An antibody meeting a surface of exposed hydrophobic side chains, glycine-containing loops and mixed charges has to cover the greasy parts without leaving polar groups unpaired. That was the problem posed by this target, a bacterial putative DNA-binding protein of the MmcQ/YjbR family.

Target sequence: MSALDTLLAHALTYPEAWEDHPWGETVVKVRQKIFVFLGREAGEGCHVTVKLPRSGPFALDMPNVAATGYGLGRAGWVTAKFAAGEDVPLDLLRGWVKESYQAVAPKKLATLLGA

Starting antibody Fv: VH: EVQLVESGAEVKKPGSSVKVSCKASGGTFRIPAASWVRQAPGQGLEWMGGINLIFDTTNYAQKFQGRVTITADRSTSTVYMELSGLRSEDTAVYYCARTNVRRGMEGIDLWGRGTLVTVSS VL: QSVLTQPPSASGTPGQRVTISCSGSSSNIGRNDVYWYQQLPGTAPKLLIYRNNKRPSGVPDRFSGSKSGTSASLAISGLRSEDEADYYCATWDSLLDEYVFGGGTKLTVL

A model of the two together, with the target as the first chain:
Amino acid sequence: MSALDTLLAHALTYPEAWEDHPWGETVVKVRQKIFVFLGREAGEGCHVTVKLPRSGPFALDMPNVAATGYGLGRAGWVTAKFAAGEDVPLDLLRGWVKESYQAVAPKKLATLLGA
Amino acid sequence: EVQLVESGAEVKKPGSSVKVSCKASGGTFRIPAASWVRQAPGQGLEWMGGINLIFDTTNYAQKFQGRVTITADRSTSTVYMELSGLRSEDTAVYYCARTNVRRGMEGIDLWGRGTLVTVSS
Amino acid sequence: QSVLTQPPSASGTPGQRVTISCSGSSSNIGRNDVYWYQQLPGTAPKLLIYRNNKRPSGVPDRFSGSKSGTSASLAISGLRSEDEADYYCATWDSLLDEYVFGGGTKLTVL
Repeated sequence: MSALDTLLAHALTYPEAWEDHPWGETVVKVRQKIFVFLGREAGEGCHVTVKLPRSGPFALDMPNVAATGYGLGRAGWVTAKFAAGEDVPLDLLRGWVKESYQAVAPKKLATLLGA
Repeated sequence: EVQLVESGAEVKKPGSSVKVSCKASGGTFRIPAASWVRQAPGQGLEWMGGINLIFDTTNYAQKFQGRVTITADRSTSTVYMELSGLRSEDTAVYYCARTNVRRGMEGIDLWGRGTLVTVSS
Repeated sequence: QSVLTQPPSASGTPGQRVTISCSGSSSNIGRNDVYWYQQLPGTAPKLLIYRNNKRPSGVPDRFSGSKSGTSASLAISGLRSEDEADYYCATWDSLLDEYVFGGGTKLTVL
């Protein structure tokens, strides 16, 4: 099971989470809003895009993380890129997916997760 | 094969506004994100701003902030750019461009043919 | 002044290899992937190189890109008269929150 398959399965455990492929890439939505973007590319590594209102400053200090372009960085979105064959830090990314869900989901659904 | 087609050339007076449209043709296609880029005669390329239809955000270059508005109609796969307070230095070819969003936010991967906007008194 | 710096012109003879440089900073080339566009006279730009060094379908392998630190380079080997065009580098600038282009390089094939 690839790292992205593991993250996808994790993201789908959140309340009302559902998978979509609007342009051939995998996203997970709550209601009609995306809370994680998962880019799977054979031989070129992968990338994960999440909204991190709390962890963003620490994430942006990492060399493989940048503010998401085209205006999303001002809204707290970051994109992490991992080279082909690079180990993906799943525990860290699971925490980021949770933070992103909490930031995007309706407050009622987000409080079901607790802290 | 997808092509981006901008609306036709326009001649405008100083102080007026122009609204240029951009539509995908040649197949079924949803535009995930689009940019507007202009090029004055004999000059280089200048990014004006973009719209991200995945995250419902817009972003404008500082130079054009307050004069440019970028919008979209998802049902027709059409993106619009309106530039107000036109001056002679706004005379340029205006390009619609697709932004690829694979791997987060990529660069421009498809350009329209461009449309000339001439501002003259 | 352009955020990304390119030489305003370059030249070569058929068969030669030419390179076009693109200098940026830690907020743009240093953090983000570089794209190159070719603009033939009187035409719209077209994608030539994406993600630093990759060619889209239909672009010959004599075009290559590279990136090191805060600089990028486009190389054209086996130069041909049809390569006479303007070439632009571009990338996202994370500090300005804008897509930025180099000033362009006019390549002349002698």

All structures and binding outcomes here were computed, and none was measured. Antibody residues carry H: (heavy) or L: (light) and are numbered sequentially along each chain; target residues have no prefix.

The starting antibody could not be placed reliably on the target, so its contacts were unknown. The first design put glutamate in place of H:Thr58 (CDR-H2) and tyrosine in place of H:Thr99 (CDR-H3). The pair was predicted to be deleterious, and the placement remained too uncertain to say why.

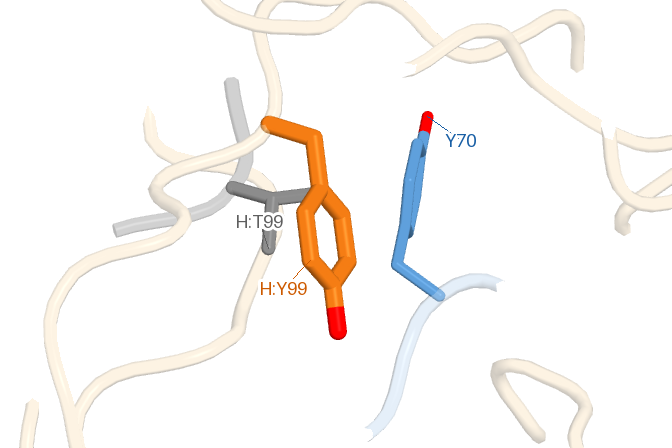
Tyrosine in place of H:Thr99, with Tyr70; old side chains are gray, new ones orange and target residues blue. Dashes in these pictures mark polar contacts in a single prediction; only those that persist from model to model count as bonds in the text.

Isoleucine in place of H:Phe55 (CDR-H2) came with leucine in place of H:Val101 (CDR-H3). This was a predicted loss against the start, again without a dependable pose.

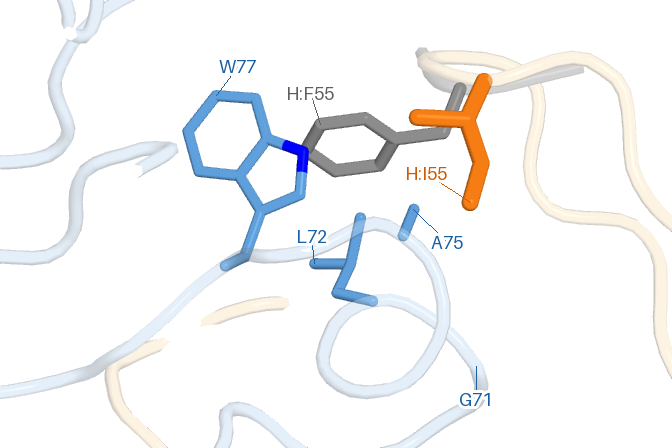
Isoleucine in place of H:Phe55, with Leu72 and Trp77, the old binder overlaid on the new pose.

Another design combined histidine in place of H:Asn52 (CDR-H2), tyrosine in place of H:Phe55 and serine in place of L:Asp33 (CDR-L1). It was predicted to diminish binding and offered no trustworthy contacts to interpret.

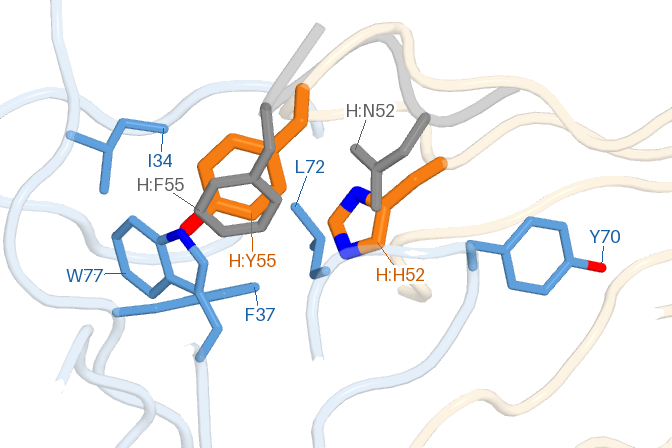
Histidine at H:52 and tyrosine at H:55, with Phe37, Tyr70 and Trp77.

Aspartate in place of H:Ser35 (CDR-H1) was paired with tyrosine in place of H:Asn59 (CDR-H2). A predicted loss followed, with the pose unresolved, and the starting antibody remained the current lead.

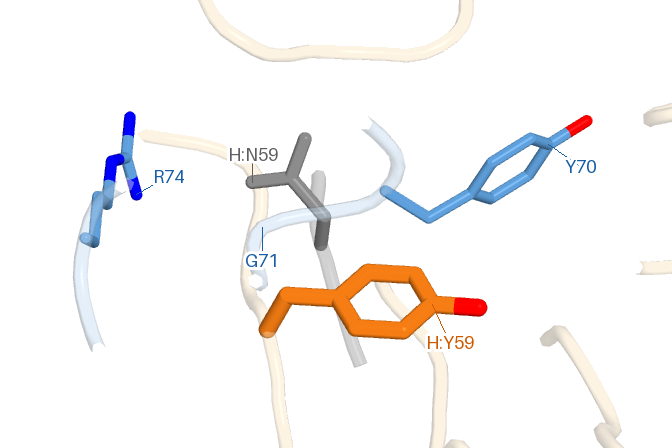
Tyrosine in place of H:Asn59, with Tyr70, Gly71 and Arg74.

CDR-H3 then received lysine in place of H:Arg103 and tyrosine in place of H:Glu106. The predicted gain was large, and this design became the current lead. In a now well-defined pose, H:Tyr106 lay against Gly69 and Tyr70 and hydrogen-bonded to the Gly69 backbone, while H:Lys103 made no consistent contact. A ring probably suited this loop better than a carboxylate, which is costly to desolvate, although neither mutation was tested alone.

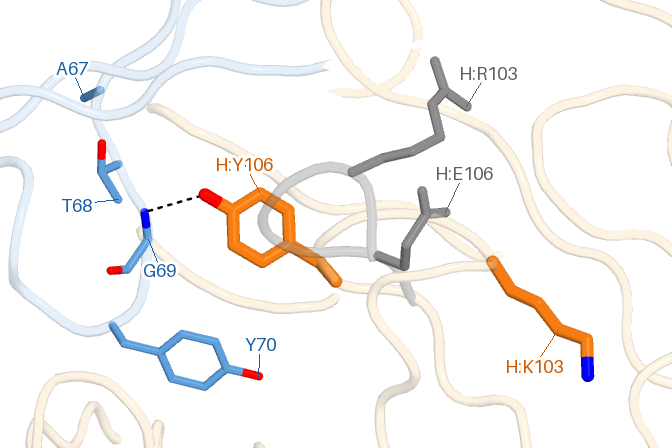
Lysine at H:103 and tyrosine at H:106, with Gly69 and Tyr70, the old binder overlaid on the new pose.

Next came glutamate in place of H:Ile54 (CDR-H2), which had rested on Trp23, Glu25 and Phe37, and leucine in place of H:Thr58, which had grazed Tyr70 and Gly71. The design was predicted to be strongly deleterious. The antibody shifted pose, with H:Glu54 forming a salt bridge to Lys29 and a backbone hydrogen bond to Ile34, and H:Leu58 finding no steady partner. A negative charge was probably unwelcome beside two aromatic rings and Glu25.

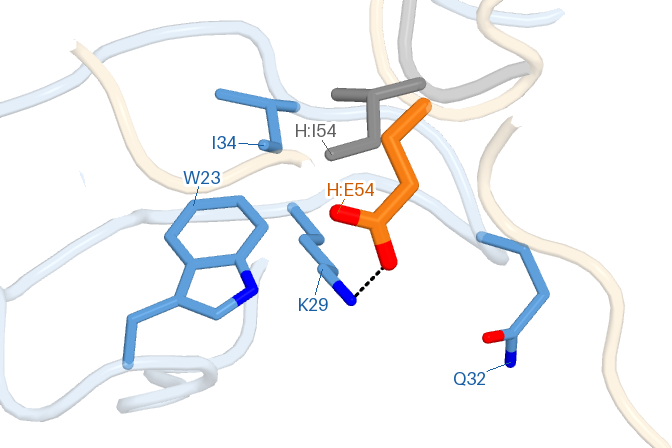
Glutamate in place of H:Ile54, with Trp23, Lys29 and Ile34, the old binder overlaid on the new pose.

The light chain took glutamine in place of L:Arg31 (CDR-L1), which had hydrogen-bonded to the Val65 backbone, and glutamate in place of L:Ser94 (CDR-L3), which had brushed Ala66 and Ala67. Binding was predicted to diminish sharply. In an altered pose, L:Glu94 reached Gly69 and the Tyr70 backbone, but L:Gln31 held nothing consistently. The arginine may have been an anchor that the shorter, neutral glutamine could not replace.

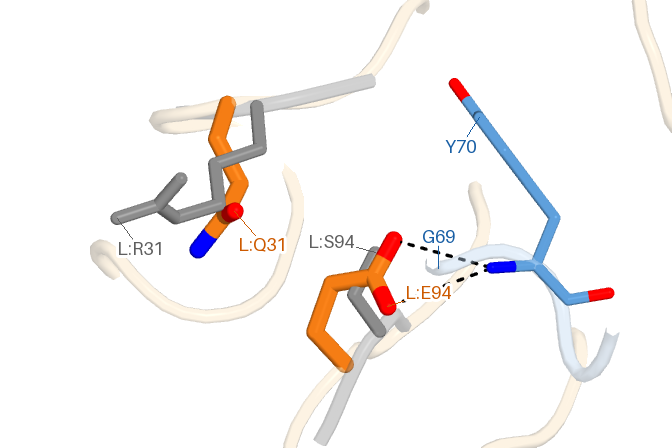
Glutamine at L:31 and glutamate at L:94, with Gly69 and Tyr70, the old binder overlaid on the new pose.

One design joined serine in place of H:Thr57 (CDR-H2), isoleucine in place of H:Thr58 and glutamine in place of L:Asn32 (CDR-L1). Only H:Thr57 had been firmly engaged, touching Leu72 and hydrogen-bonding to the Tyr70 backbone. The set was predicted to be beneficial and was carried forward. Serine kept both contacts, H:Ile58 made a backbone-to-backbone hydrogen bond with Tyr70, and L:Gln32 just reached Ala66. Elsewhere, H:Arg102 bonded to the Gly24 backbone and H:Met105 met Phe37, so several small adjustments may have added up.

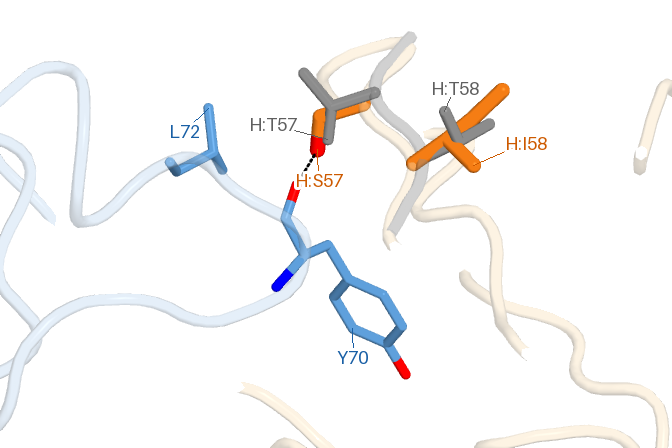
Serine at H:57 and isoleucine at H:58, with Tyr70 and Leu72.

In CDR-H3, proline went in place of both H:Val101, which had contacted Glu25, and H:Met105, which had contacted Phe37. This was predicted to boost binding, and both prolines joined the current lead. H:Pro101 covered Glu25 and Phe37, while H:Pro105 sat against His47, Thr79 and Lys81. H:Ile54 gained packing against Pro22 and Trp23, and a like-charge approach between L:Asp33 and Glu41 disappeared. Because proline restricts the backbone, the pair may have held the loop in a shape matching the target's strands.

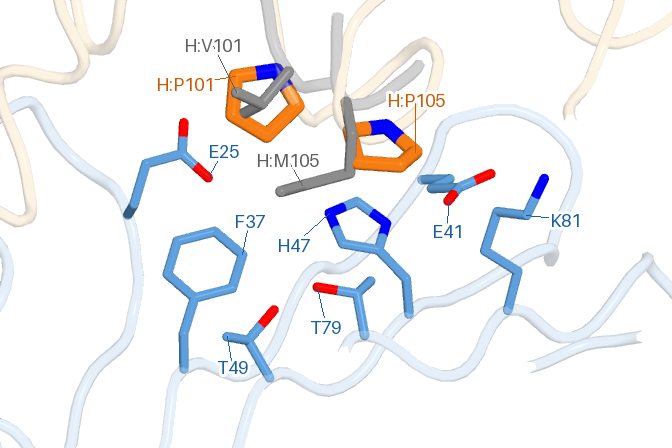
Prolines at H:101 and H:105, with Glu25, Phe37, His47, Thr79 and Lys81.

Methionine in place of H:Ile54, by then touching Pro22, Trp23, Glu25 and Phe37, accompanied leucine in place of H:Asn59, which had leaned on Tyr70. The result was a large predicted loss, and no reliable pose survived. Hydrophobicity alone seemed insufficient: the branched shape of isoleucine, the polar amide of asparagine or both may have mattered.

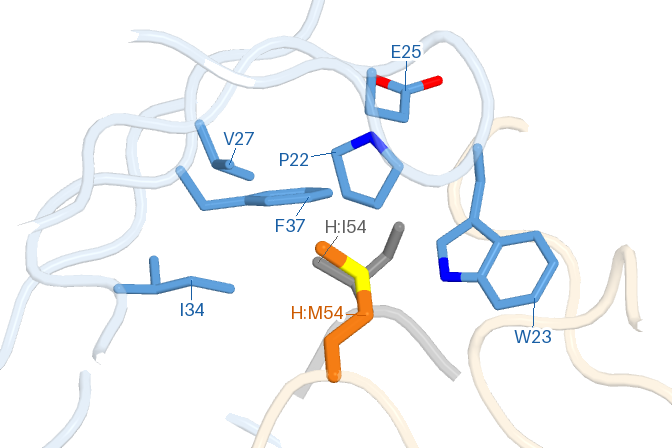
Methionine in place of H:Ile54, with Pro22, Trp23, Glu25 and Phe37.

Tryptophan in place of H:Phe55 was tried with aspartate in place of H:Asn59, the neighbor of Tyr70. The phenylalanine had nestled among Ile34, Phe37, Thr49, Leu72 and Trp77. Predicted binding fell steeply, and the placement became uncertain. The indole may have been too large for that pocket, or the new charge poorly tolerated against Tyr70.

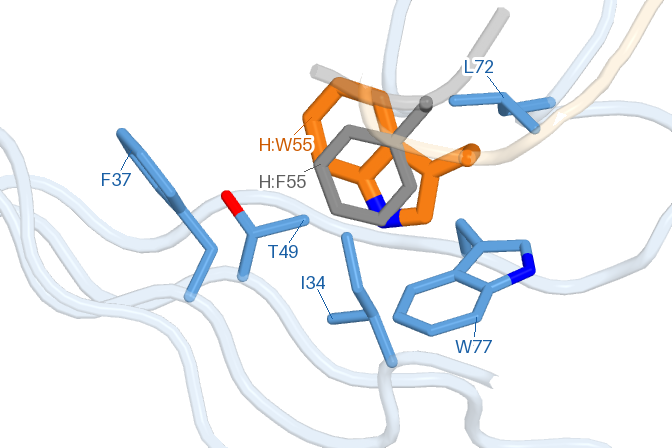
Tryptophan in place of H:Phe55, with Ile34, Phe37, Thr49, Leu72 and Trp77.

Leucine in place of H:Phe29 (CDR-H1) and arginine in place of H:Gly50 (CDR-H2) changed residues that had only skimmed Trp23 and Tyr70, respectively. Together they were predicted to be highly deleterious, leaving no clear pose. Such light contacts did not explain the loss, though arginine may have lacked room where glycine had fitted.

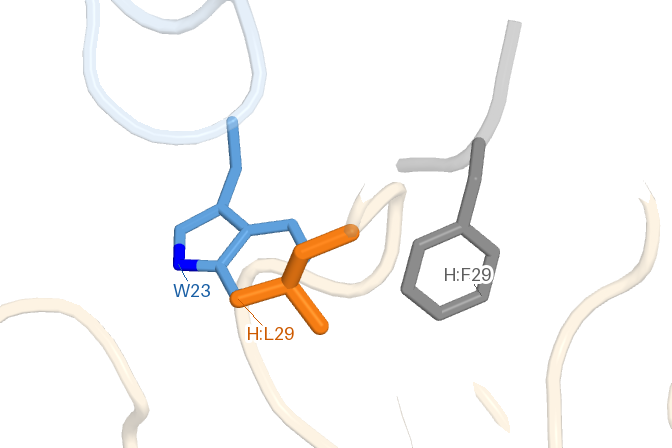
Leucine in place of H:Phe29, with Trp23, the variant overlaid on the earlier pose.

Glutamine in place of L:Asp33, a salt-bridge partner of Lys81, was combined with serine in place of L:Trp92 (CDR-L3), which had covered Gly69 and Tyr70. A large loss was predicted. Neither new residue kept a steady contact, and new heavy-chain hydrogen bonds to Tyr70 apparently could not make up for the missing charge pair and aromatic surface.

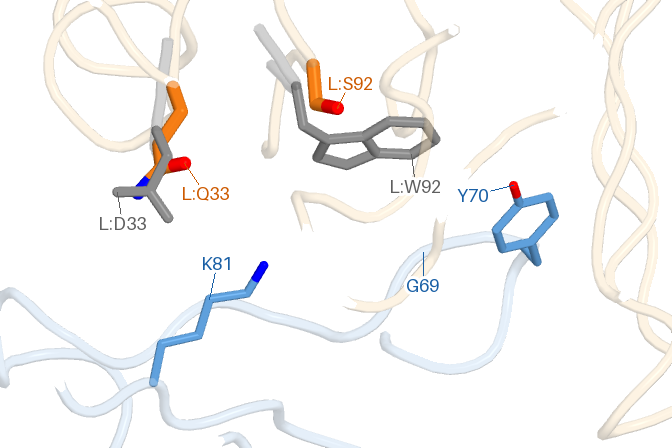
Glutamine at L:33 and serine at L:92, with Gly69, Tyr70 and Lys81.

CDR-L3 received arginine in place of L:Ser94, in faint contact with Ala66, and leucine in place of L:Asp97, which had lain against Gly69 and Tyr70 and hydrogen-bonded to the backbone of Tyr70 and Gly71. These mutations were predicted to diminish binding greatly, and the pose lost definition. Leucine's inability to form those bonds was a likely cause, though the bulky arginine could have contributed.

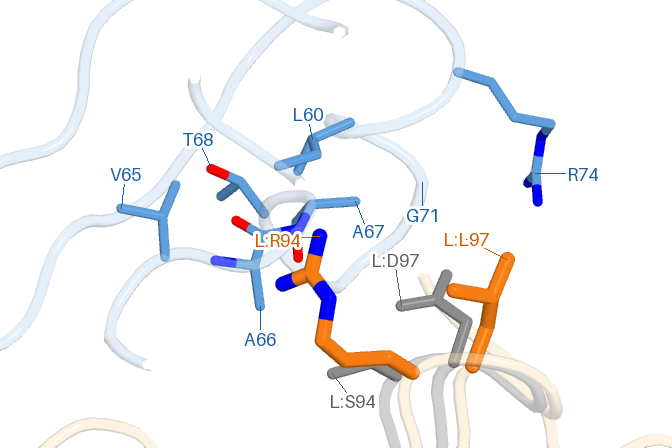
Arginine at L:94 and leucine at L:97, with Ala66, Gly71 and Arg74, the variant overlaid on the earlier pose.

Tyrosine in place of H:Asn52, which had abutted Tyr70, came with asparagine in place of L:Lys54 (CDR-L2), which had grazed Gly43 and Ala84. The design was predicted to be deleterious. H:Tyr52 touched Tyr70 and Leu72, while L:Asn54 had no stable contact. H:Ser57 traded its packing against Tyr70 for a hydrogen bond to that residue's backbone, and H:Phe55 lost Thr49, suggesting that the added ring displaced its neighbors.

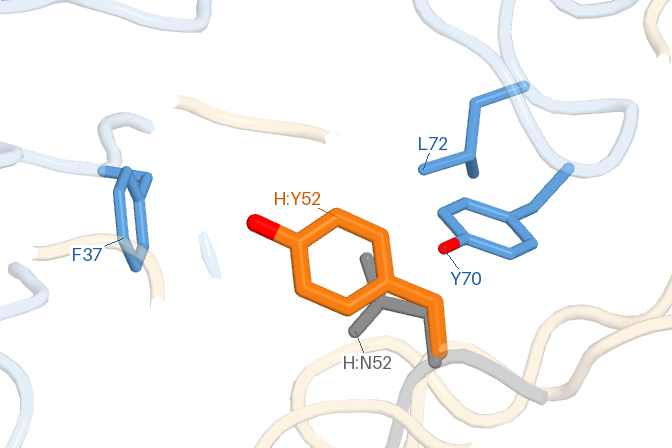
Tyrosine in place of H:Asn52, with Phe37, Tyr70 and Leu72.

The best design overall was the one that introduced the two prolines, a large predicted gain over the start with a confidently modelled interface. It carried H:Ser57, H:Ile58, H:Pro101, H:Lys103, H:Pro105, H:Tyr106 and L:Gln32.

Final sequence: VH: EVQLVESGAEVKKPGSSVKVSCKASGGTFRIPAASWVRQAPGQGLEWMGGINLIFDSINYAQKFQGRVTITADRSTSTVYMELSGLRSEDTAVYYCARTNPRKGPYGIDLWGRGTLVTVSS VL: QSVLTQPPSASGTPGQRVTISCSGSSSNIGRQDVYWYQQLPGTAPKLLIYRNNKRPSGVPDRFSGSKSGTSASLAISGLRSEDEADYYCATWDSLLDEYVFGGGTKLTVL

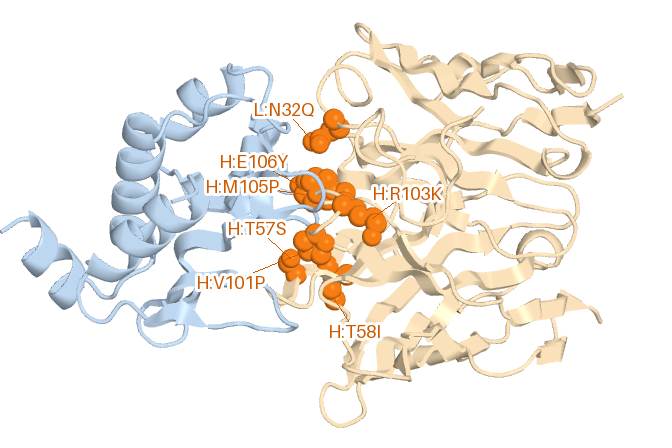
The final complex, with the target pale blue, the binder pale orange and side chains that differ from the start as orange spheres.

The predictions favored enclosing the loop from Gly69 to Gly71 with aromatic rings at H:106 and L:92, aspartate at L:97 to bond its backbone, and small polar residues at H:52, H:57 and H:59. The hydrophobic patch around Trp23, Phe37 and Trp77 was best served by H:Ile54 and H:Phe55, with prolines at H:101 and H:105 against the strands. Charged residues completed the interface: L:Arg31 bonded to backbone at Leu60, Met62 and Val65, L:Asp33 paired with Lys81, and L:Arg51 with Glu41. Since mutations always came in groups, each preference remained an inference. The changes to avoid appeared to be charge at H:54, reshaped side chains at H:54 or H:55, extra bulk at H:50 or H:52, and removal of the light chain's aromatic and charged anchors.